# A nanobody against a bacterial DUF4248 protein

## The starting interface

The target was a bacterial DUF4248 domain-containing protein, possibly a single domain of it. All structures and changes in binding described here came from a computational model that judged predicted interfaces, and none was measured.

Target sequence: MENSLNQNKVWGWGELALMYFPNISQKSATMQLLKWIRVSDELVGQLEKSGWHPGKKYLTPRQKDYIVGHLGEP

Starting nanobody: EVQLVESGGGLVQPGGSLRLSCAASGGTIDGNIVGWFRQAPGKEREFVAAIVSSTGNTAYADSVKGRFTISADNSKNTAYLQMNSLKPEDTAVYYCAKSSPSSKIDWGQGTLVTVSS

This is the structural model for those sequences.
């Protein structure tokens, strides 16, 4: 477990995308992560019901957990 | 240990067709997302196509829509990418990826597709 003093516990949408798709631009990573997510109607439904939509900059812990739970850890 | 092995790459002339395979072992594709990504020399890796194997839902990059078709055969634990009307800009190493709930995303080692006269 990492140090509890880490202030960046809330995930940025682009931050998560770069973890899945490192070594490319954040714009490219977010587009690719979105396309990966959109193939799953179940995941899209869970994200939308929890208040997430394309254009949001941040993920709640629950939204991040939905993504990681469906795709796997980056 | 999950392993993904891509095959079907090769040299093809513009306008030609190839079919790529992604055979999984040590884990199932059923109920998972399987996708293809590609990386051309000097370029960023980019999304090509994905399928949810249990539902058949698909997504494609705009650059390949109408030319490429992704499919899955759960009984063979294999996903496929049918590539038609190939263009020189499709030249890349093609990688298969599989979602892995509660683990890391699985990646294959890649298969080279070259589209050239």
């Amino acid at each position: 477990m990492e140090n509890s003093l880490n202030q960046n516990k809330v995930w940025g949408w682009g931050e998560l995308a770069l973890m899945y798709f490192p070594n490319i631009s954040q714009k490219s990573a977010t587009m690719q992560l979105l396309k990966w997510i959109r193939v799953s109607d179940e995941l899209v439904g869970q994200l939308e019901k929890s208040g997430w939509h394309p254009g949001k900059k941040y993920l709640t812990p629950r939204q991040k957990d939905y993504i990681v739970g469906h795709l796997g850890e980056p | 240990e999950v392993q993904l092995v891509e095959s079907g790459g090769g040299l093809v002339q513009p306008g030609g067709s190839l079919r790529l395979s992604c055979a999984a072992s040590g884990g199932t594709i059923d109920g998972n997302i399987v996708g293809w990504f590609r990386q051309a020399p000097g370029k960023e890796r980019e999304f090509v196509a994905a399928i949810v194997s249990s539902t058949g839902n698909t997504a494609y990059a705009d650059s390949v829509k109408g030319r490429f078709t992704i499919s899955a055969d759960n009984s063979k634990n294999t996903a496929y990418l049918q590539m038609n009307s190939l263009k020189p800009e499709d030249t890349a190493v093609y990688y298969c990826a599989k979602s892995s709930p509660s683990s890391k995303i699985d990646w294959g080692q890649g298969t080279l597709v070259t589209v050239s006269s």

Residues are numbered sequentially along each chain, without an antibody numbering scheme. The nanobody used both its CDR loops and its framework. Its Ile33, Phe37, Ala50, Val52 and Ala97 gathered around the target's helical Trp36 and Val39, and its Asn57 hydrogen-bonded to target Asp41. Framework Glu44 bonded to target Ser25 and Ser28, while CDR3 made backbone hydrogen bonds with target Leu71 and Glu73.

Each variant was made from and compared with the template, the best design up to that point. All mutations were in the binder.

## The CDRs along the target's helices

The first variant was V34A+V52P+N57K+S103D. Val34 had grazed target Trp36, Val52 had rested on Val39 and Ser40, Asn57 had bonded to Asp41, and the Ser103 backbone had paired with Glu73. This binder was predicted to bind about as strongly as the template, which was retained. Pro52 kept only target Val39, Lys57 made a backbone bond to that residue, and Asp103 preserved the Glu73 pairing. Binder Ser100 lost its bond to target Leu71. Gains and losses may have cancelled.

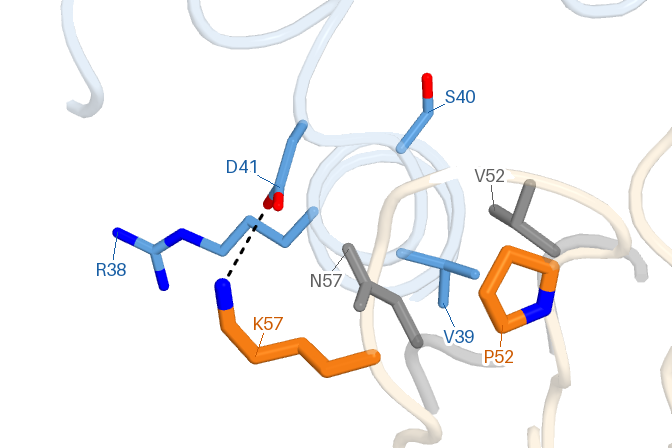
N57K and V52P beside target Arg38 to Asp41, with old side chains in gray, new ones in orange and target residues in blue. In every panel, a dashed line is a polar contact in that particular model; a bond that most other predictions lack is treated as absent in the text.

I105V shortened a residue that lay against target Tyr20 and shared a backbone bond with Glu73. For binding to the target, it was computed to be roughly neutral and was not kept. Val105 held both contacts and added Trp36 and Leu71, while binder Phe47 lost its packing against target Gln32. Either branched hydrophobic side chain apparently served.

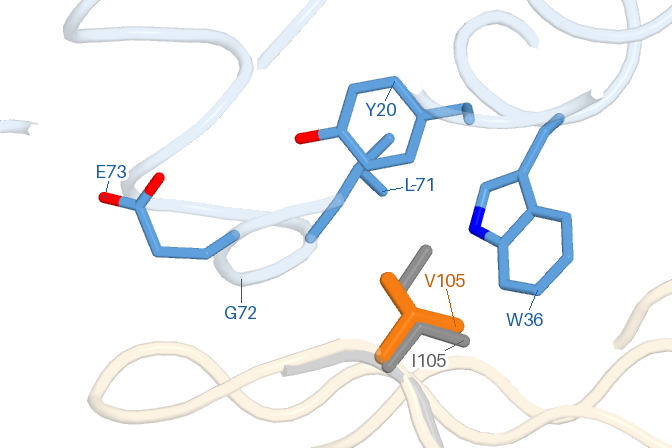
I105V with target Tyr20, Trp36, Leu71 and Glu73.

V52Y+S99G changed the valine on target Val39 and Ser40 and the serine against Leu71. The modelled hold on the target was essentially unchanged, so the template stayed. Tyr52 touched only Val39, Gly99 hardly reached Leu71, and binder Ser100 gained a backbone bond to target Gly72, perhaps offsetting the lost packing.

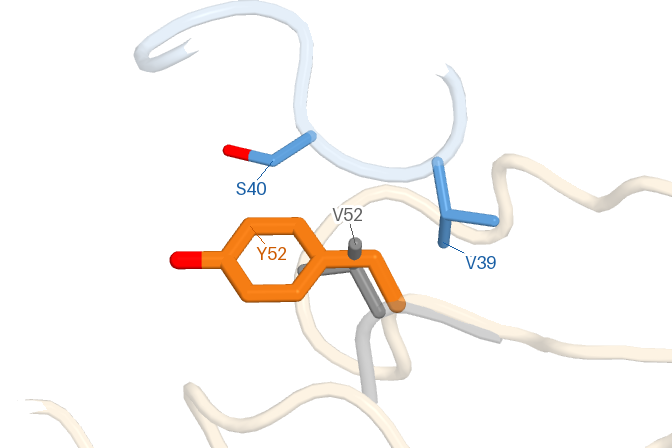
V52Y beside target Val39 and Ser40.

S99L alone enlarged the serine next to target Leu71. This binder was predicted to bind more weakly than the template and was dropped. The model could not place it reliably, so its contacts were unknown. A leucine may have been too bulky where CDR3 ran close to the target.

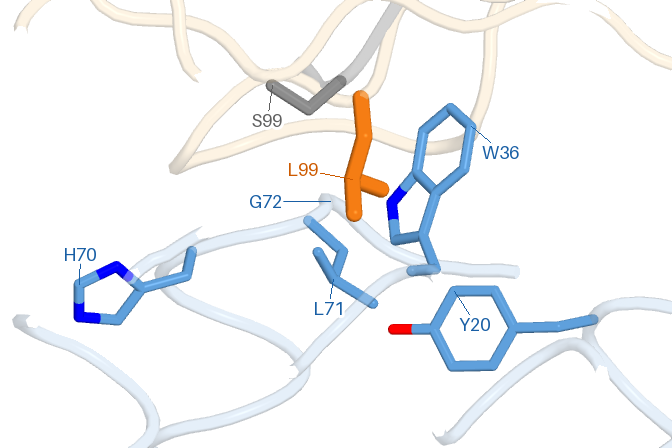
S99L laid onto the template's pose, near target Trp36, His70 and Leu71.

In G35Y+K104S, Gly35 had only brushed target Trp36, and Lys104 had sat at the fringe of Glu73 and Pro74. The pair was computed to be strongly detrimental and was discarded. No dependable complex emerged. A tyrosine might have crowded the space that glycine left for target Trp36, although the lysine's loss could also have mattered.

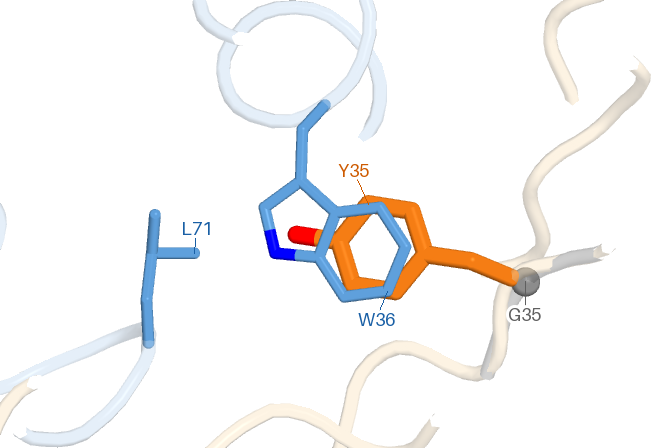
G35Y laid onto the template's pose, beside target Trp36 and Leu71.

## Around target Trp36, Val39 and Ser40

I33Y+A59I replaced an isoleucine lying on target Trp36 and Val39 and an alanine that scarcely reached Lys35 and Val39. The predicted hold tightened, and this variant became the template. Tyr33 kept the old contacts, extended to Ser40, His70 and Leu71, and hydrogen-bonded to Ser40. Ile59 settled against target Lys35, Arg38 and Val39. Both larger side chains plausibly filled unused space, though their contributions were not separated.

CDR3 also adjusted. Ser99 bonded to target Trp36, Ser100 exchanged its backbone partner Leu71 for Gly72, Pro101 met Gly69, and Ser103 lost its bond to Glu73.

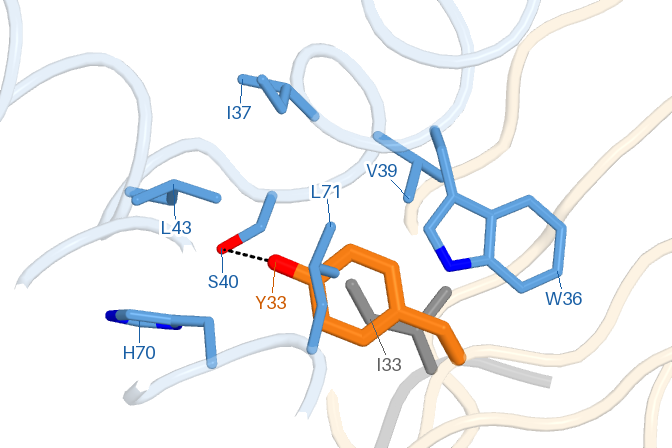
I33Y among target Trp36, Val39, Ser40, His70 and Leu71.

Next came N57S+S99R+S103V+I105V. Asn57 had bonded to target Asp41, Ser99 had touched Trp36 and Leu71, Ser103 had skimmed Leu71 to Glu73, and Ile105 had leaned on Tyr20 and Phe21. This binder was predicted to bind far more weakly than the template and was set aside. Its placement was uncertain. Arg99 was a reasonable suspect, since leucine had already fared poorly there and I105V alone had been tolerated in the earlier template.

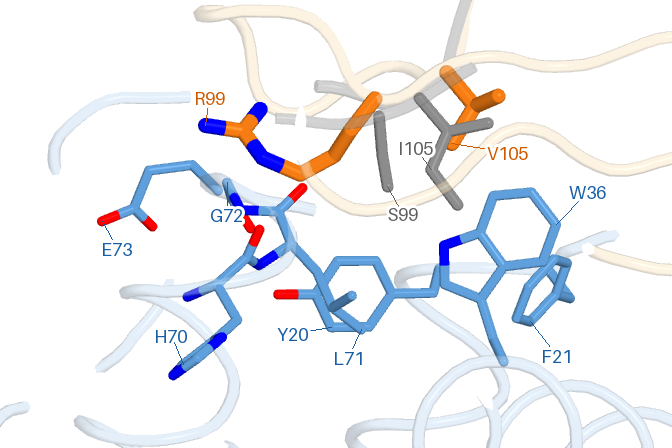
S99R and I105V laid onto the template's pose, with target Tyr20, Phe21, Trp36 and Leu71.

Y33L+V52N+N57F+T58E altered the broadly engaged Tyr33, the valine on target Val39 and Ser40, the asparagine bonded to Asp41, and a threonine just within reach of Val39. The set was computed to be highly detrimental and was rejected. No trustworthy binding geometry was found. Removing two hydrogen-bonding side chains while putting a polar one against target Val39 could explain this, but no single mutation could be blamed.

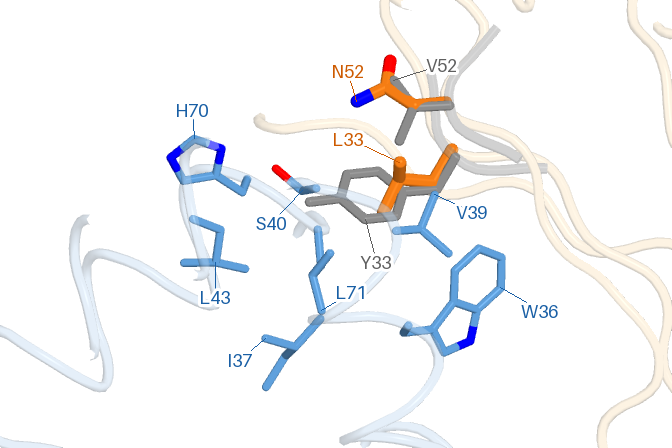
Y33L and V52N near target Trp36, Val39, Ser40 and His70.

With N57I+P101E, which replaced the partner of target Asp41 and the proline resting on Gly69 and His70, the predicted hold loosened sharply. The template was retained, and the variant's position remained unresolved. Isoleucine could not have supplied the side-chain bond to Asp41, and glutamate may have been unwelcome near the target's helix end, where carbonyls carry partial negative charge.

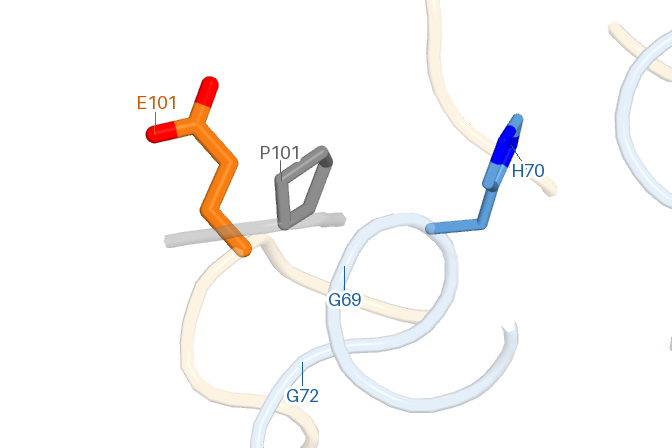
P101E laid onto the template's pose, beside target Gly69, His70 and Gly72.

Y33F removed only the hydroxyl from the tyrosine that spanned target Trp36, Val39, His70 and Leu71 and bonded to Ser40. This binder was predicted to bind much more weakly than the template and was not kept. It could not be positioned with confidence. The starting isoleucine had managed without a hydroxyl, so the likely lesson was that a ring reaching this far needed a polar tip for target Ser40.

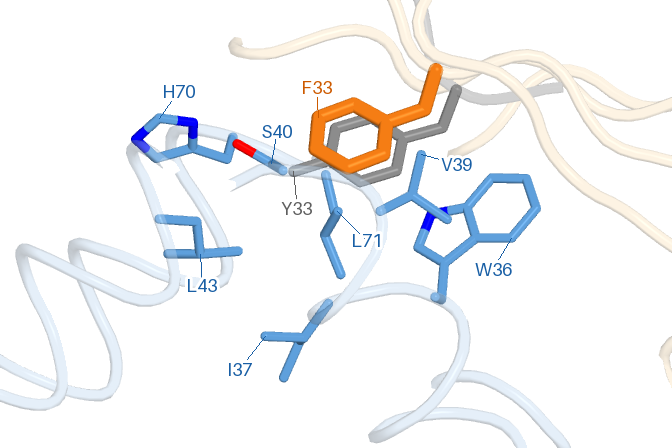
Y33F among target Trp36, Val39, Ser40, His70 and Leu71.

Y33S+V34L+V52F+N57K changed that tyrosine, the valine grazing target Trp36, and the CDR2 residues on Val39, Ser40 and Asp41. The combination was computed to be detrimental and was dropped. The nanobody sat differently, with Ser33 on target Phe21 and Trp36, Phe52 on Phe21, and Lys57 against Pro74, bonded to its backbone. Leu34 remained marginal. Losing the contacts around target Ser40 probably left the original orientation poorly anchored.

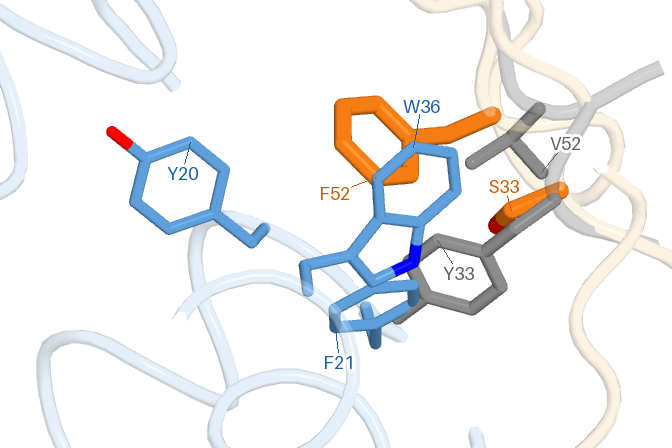
Y33S and V52F near target Tyr20, Phe21 and Trp36, with the old binder laid onto the new pose.

## CDR3 beside target Gly69 to Pro74

In G35Y+S99D+P101T+K104Y, Gly35 had lightly touched target Trp36, Ser99 had bonded to it and contacted Leu71, Pro101 had covered Gly69 and His70, and Lys104 had skirted Glu73 and Pro74. The modelled hold loosened greatly, and the template stayed. No convincing complex formed in the prediction. Crowding by Tyr35 and a charged Asp99 beside the target's hydrophobic Trp36 and Leu71 were both plausible causes.

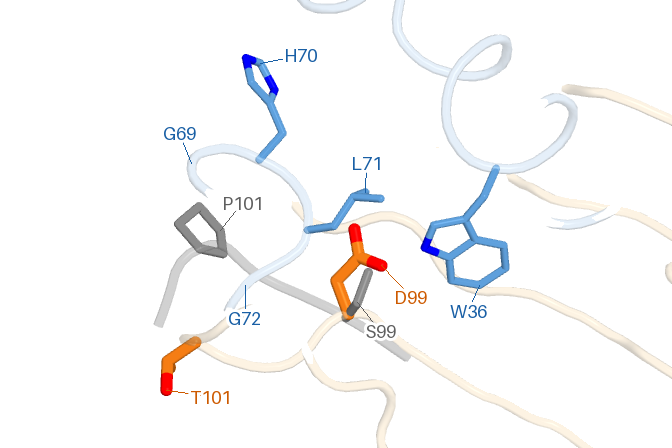
S99D and P101T laid onto the template's pose, near target Trp36 and Gly69 to Gly72.

V34A+S100V changed the valine at the edge of target Trp36 and the serine whose backbone paired with Gly72. This binder was predicted to bind more weakly than the template and was discarded. Val100 kept the pairing, and binder Ser103 and Ile105 regained backbone bonds to target Glu73. However, Ser99 lost its bond to Trp36, and Pro101 left Gly69 and His70. The branched valine may have shifted CDR3, although V34A could not be excluded.

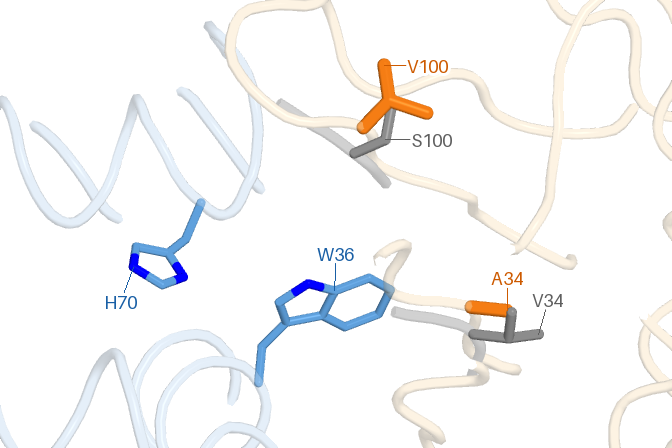
S100V and V34A with target Trp36 and His70.

S100L changed only the serine paired with target Gly72. It was computed to be strongly detrimental and was not adopted. The model gave no reliable arrangement. Together with the valine variant, this suggested that the loop poorly tolerated a larger hydrophobic residue here, even though the serine's bond came from its backbone.

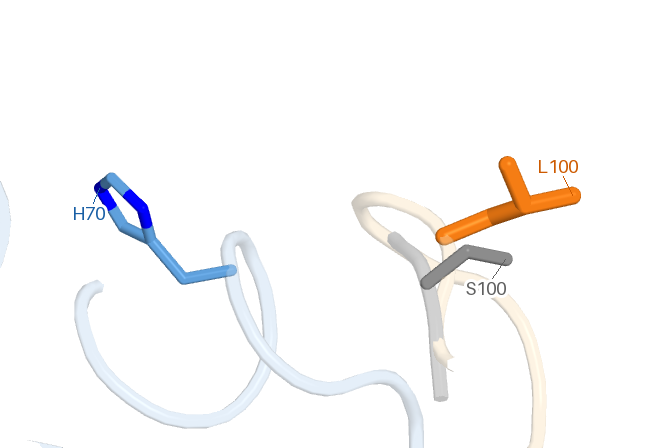
S100L near target His70.

## CDR2 and CDR3 at target Val39 and His70

V52L lengthened the side chain lying on target Val39 and Ser40. The predicted hold tightened markedly, and the variant became the template. Leu52 had the same partners, and binder Asn57 now also leaned on Val39. That small change in contacts did not fully explain so large a gain. Leucine may have fitted the surface more snugly, whereas proline and tyrosine, in earlier combinations, had lost Ser40.

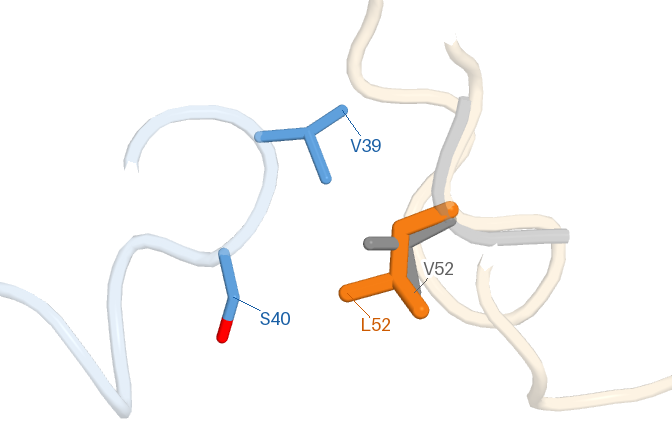
V52L beside target Val39 and Ser40.

In S53T+S99A+P101S+I105T, Ser53 had lacked any steady target contact, Ser99 had touched target Trp36 and Leu71 and bonded to the former, Pro101 had rested on Gly69 and His70, and Ile105 on Tyr20 and Phe21. This binder was predicted to bind more strongly than the template and replaced it. Ala99 kept the packing without the hydrogen bond, Thr53 stayed uninvolved, and Thr105 only brushed Tyr20 and Glu73. Ser101 made a backbone bond with target His70, and binder Tyr33 also gained a bond to His70. Replacing proline freed a backbone NH, which may have helped, but no mutation was tested alone.

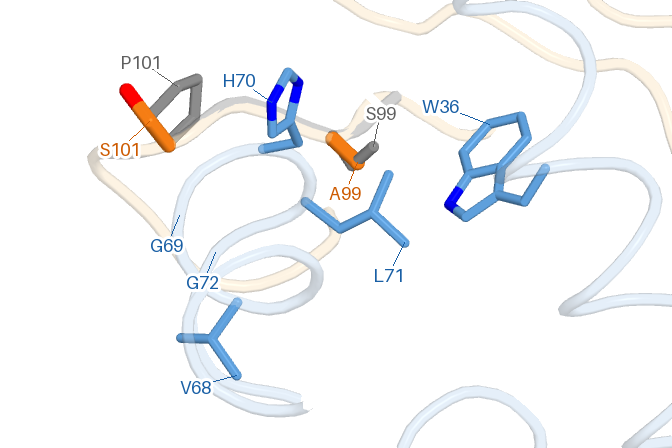
P101S and S99A near target Trp36 and Val68 to Gly72.

## The final interface

That variant was the best overall, carrying I33Y+V52L+S53T+A59I+S99A+P101S+I105T. Its interface was modelled with confidence, and it was predicted to bind far more strongly than the starting design.

Final nanobody: EVQLVESGGGLVQPGGSLRLSCAASGGTIDGNYVGWFRQAPGKEREFVAAILTSTGNTIYADSVKGRFTISADNSKNTAYLQMNSLKPEDTAVYYCAKASSSSKTDWGQGTLVTVSS

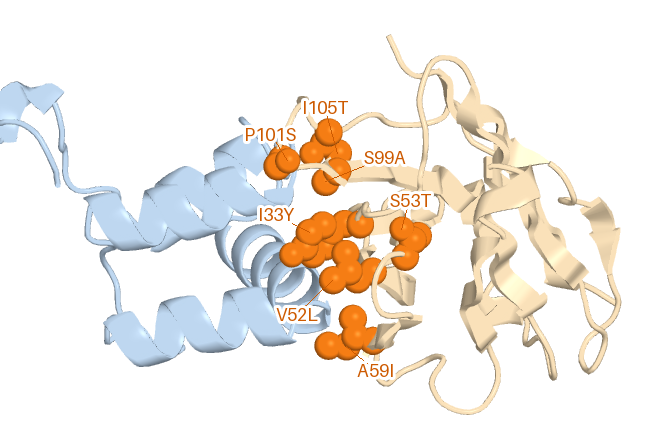
The whole final complex, with the target in pale blue, the binder in pale orange and side chains that differ from the start as orange spheres.

## What this target wants

The predictions favored hydrophobic cover over target Trp36 and Val39, edged with hydrogen bonds. At binder position 33 they favored tyrosine, whose ring covered that patch and whose hydroxyl could reach target Ser40 and His70. Leucine at 52 gave the clearest single gain. Isoleucine at 59 lay along target Lys35, Arg38 and Val39, though it was introduced only alongside Tyr33. Asn57 supplied a bond to target Asp41, but one neutral variant did without it.

In CDR3, the predictions favored small residues: alanine or serine at 99, and serines at 100 and 101 with their backbones paired to target Gly72 and His70. Position 105 was more forgiving. Binder Phe37 and Trp107 covered target Phe21, and Glu44 bonded to Ser25 and Ser28, but these framework positions were never varied.

The predictions argued against removing the Tyr33 hydroxyl, adding bulk at 99, or placing larger hydrophobic residues at 100. Charge at 99 or 101 and tyrosine at 35 also looked unfavorable, although those appeared only in combination with other mutations.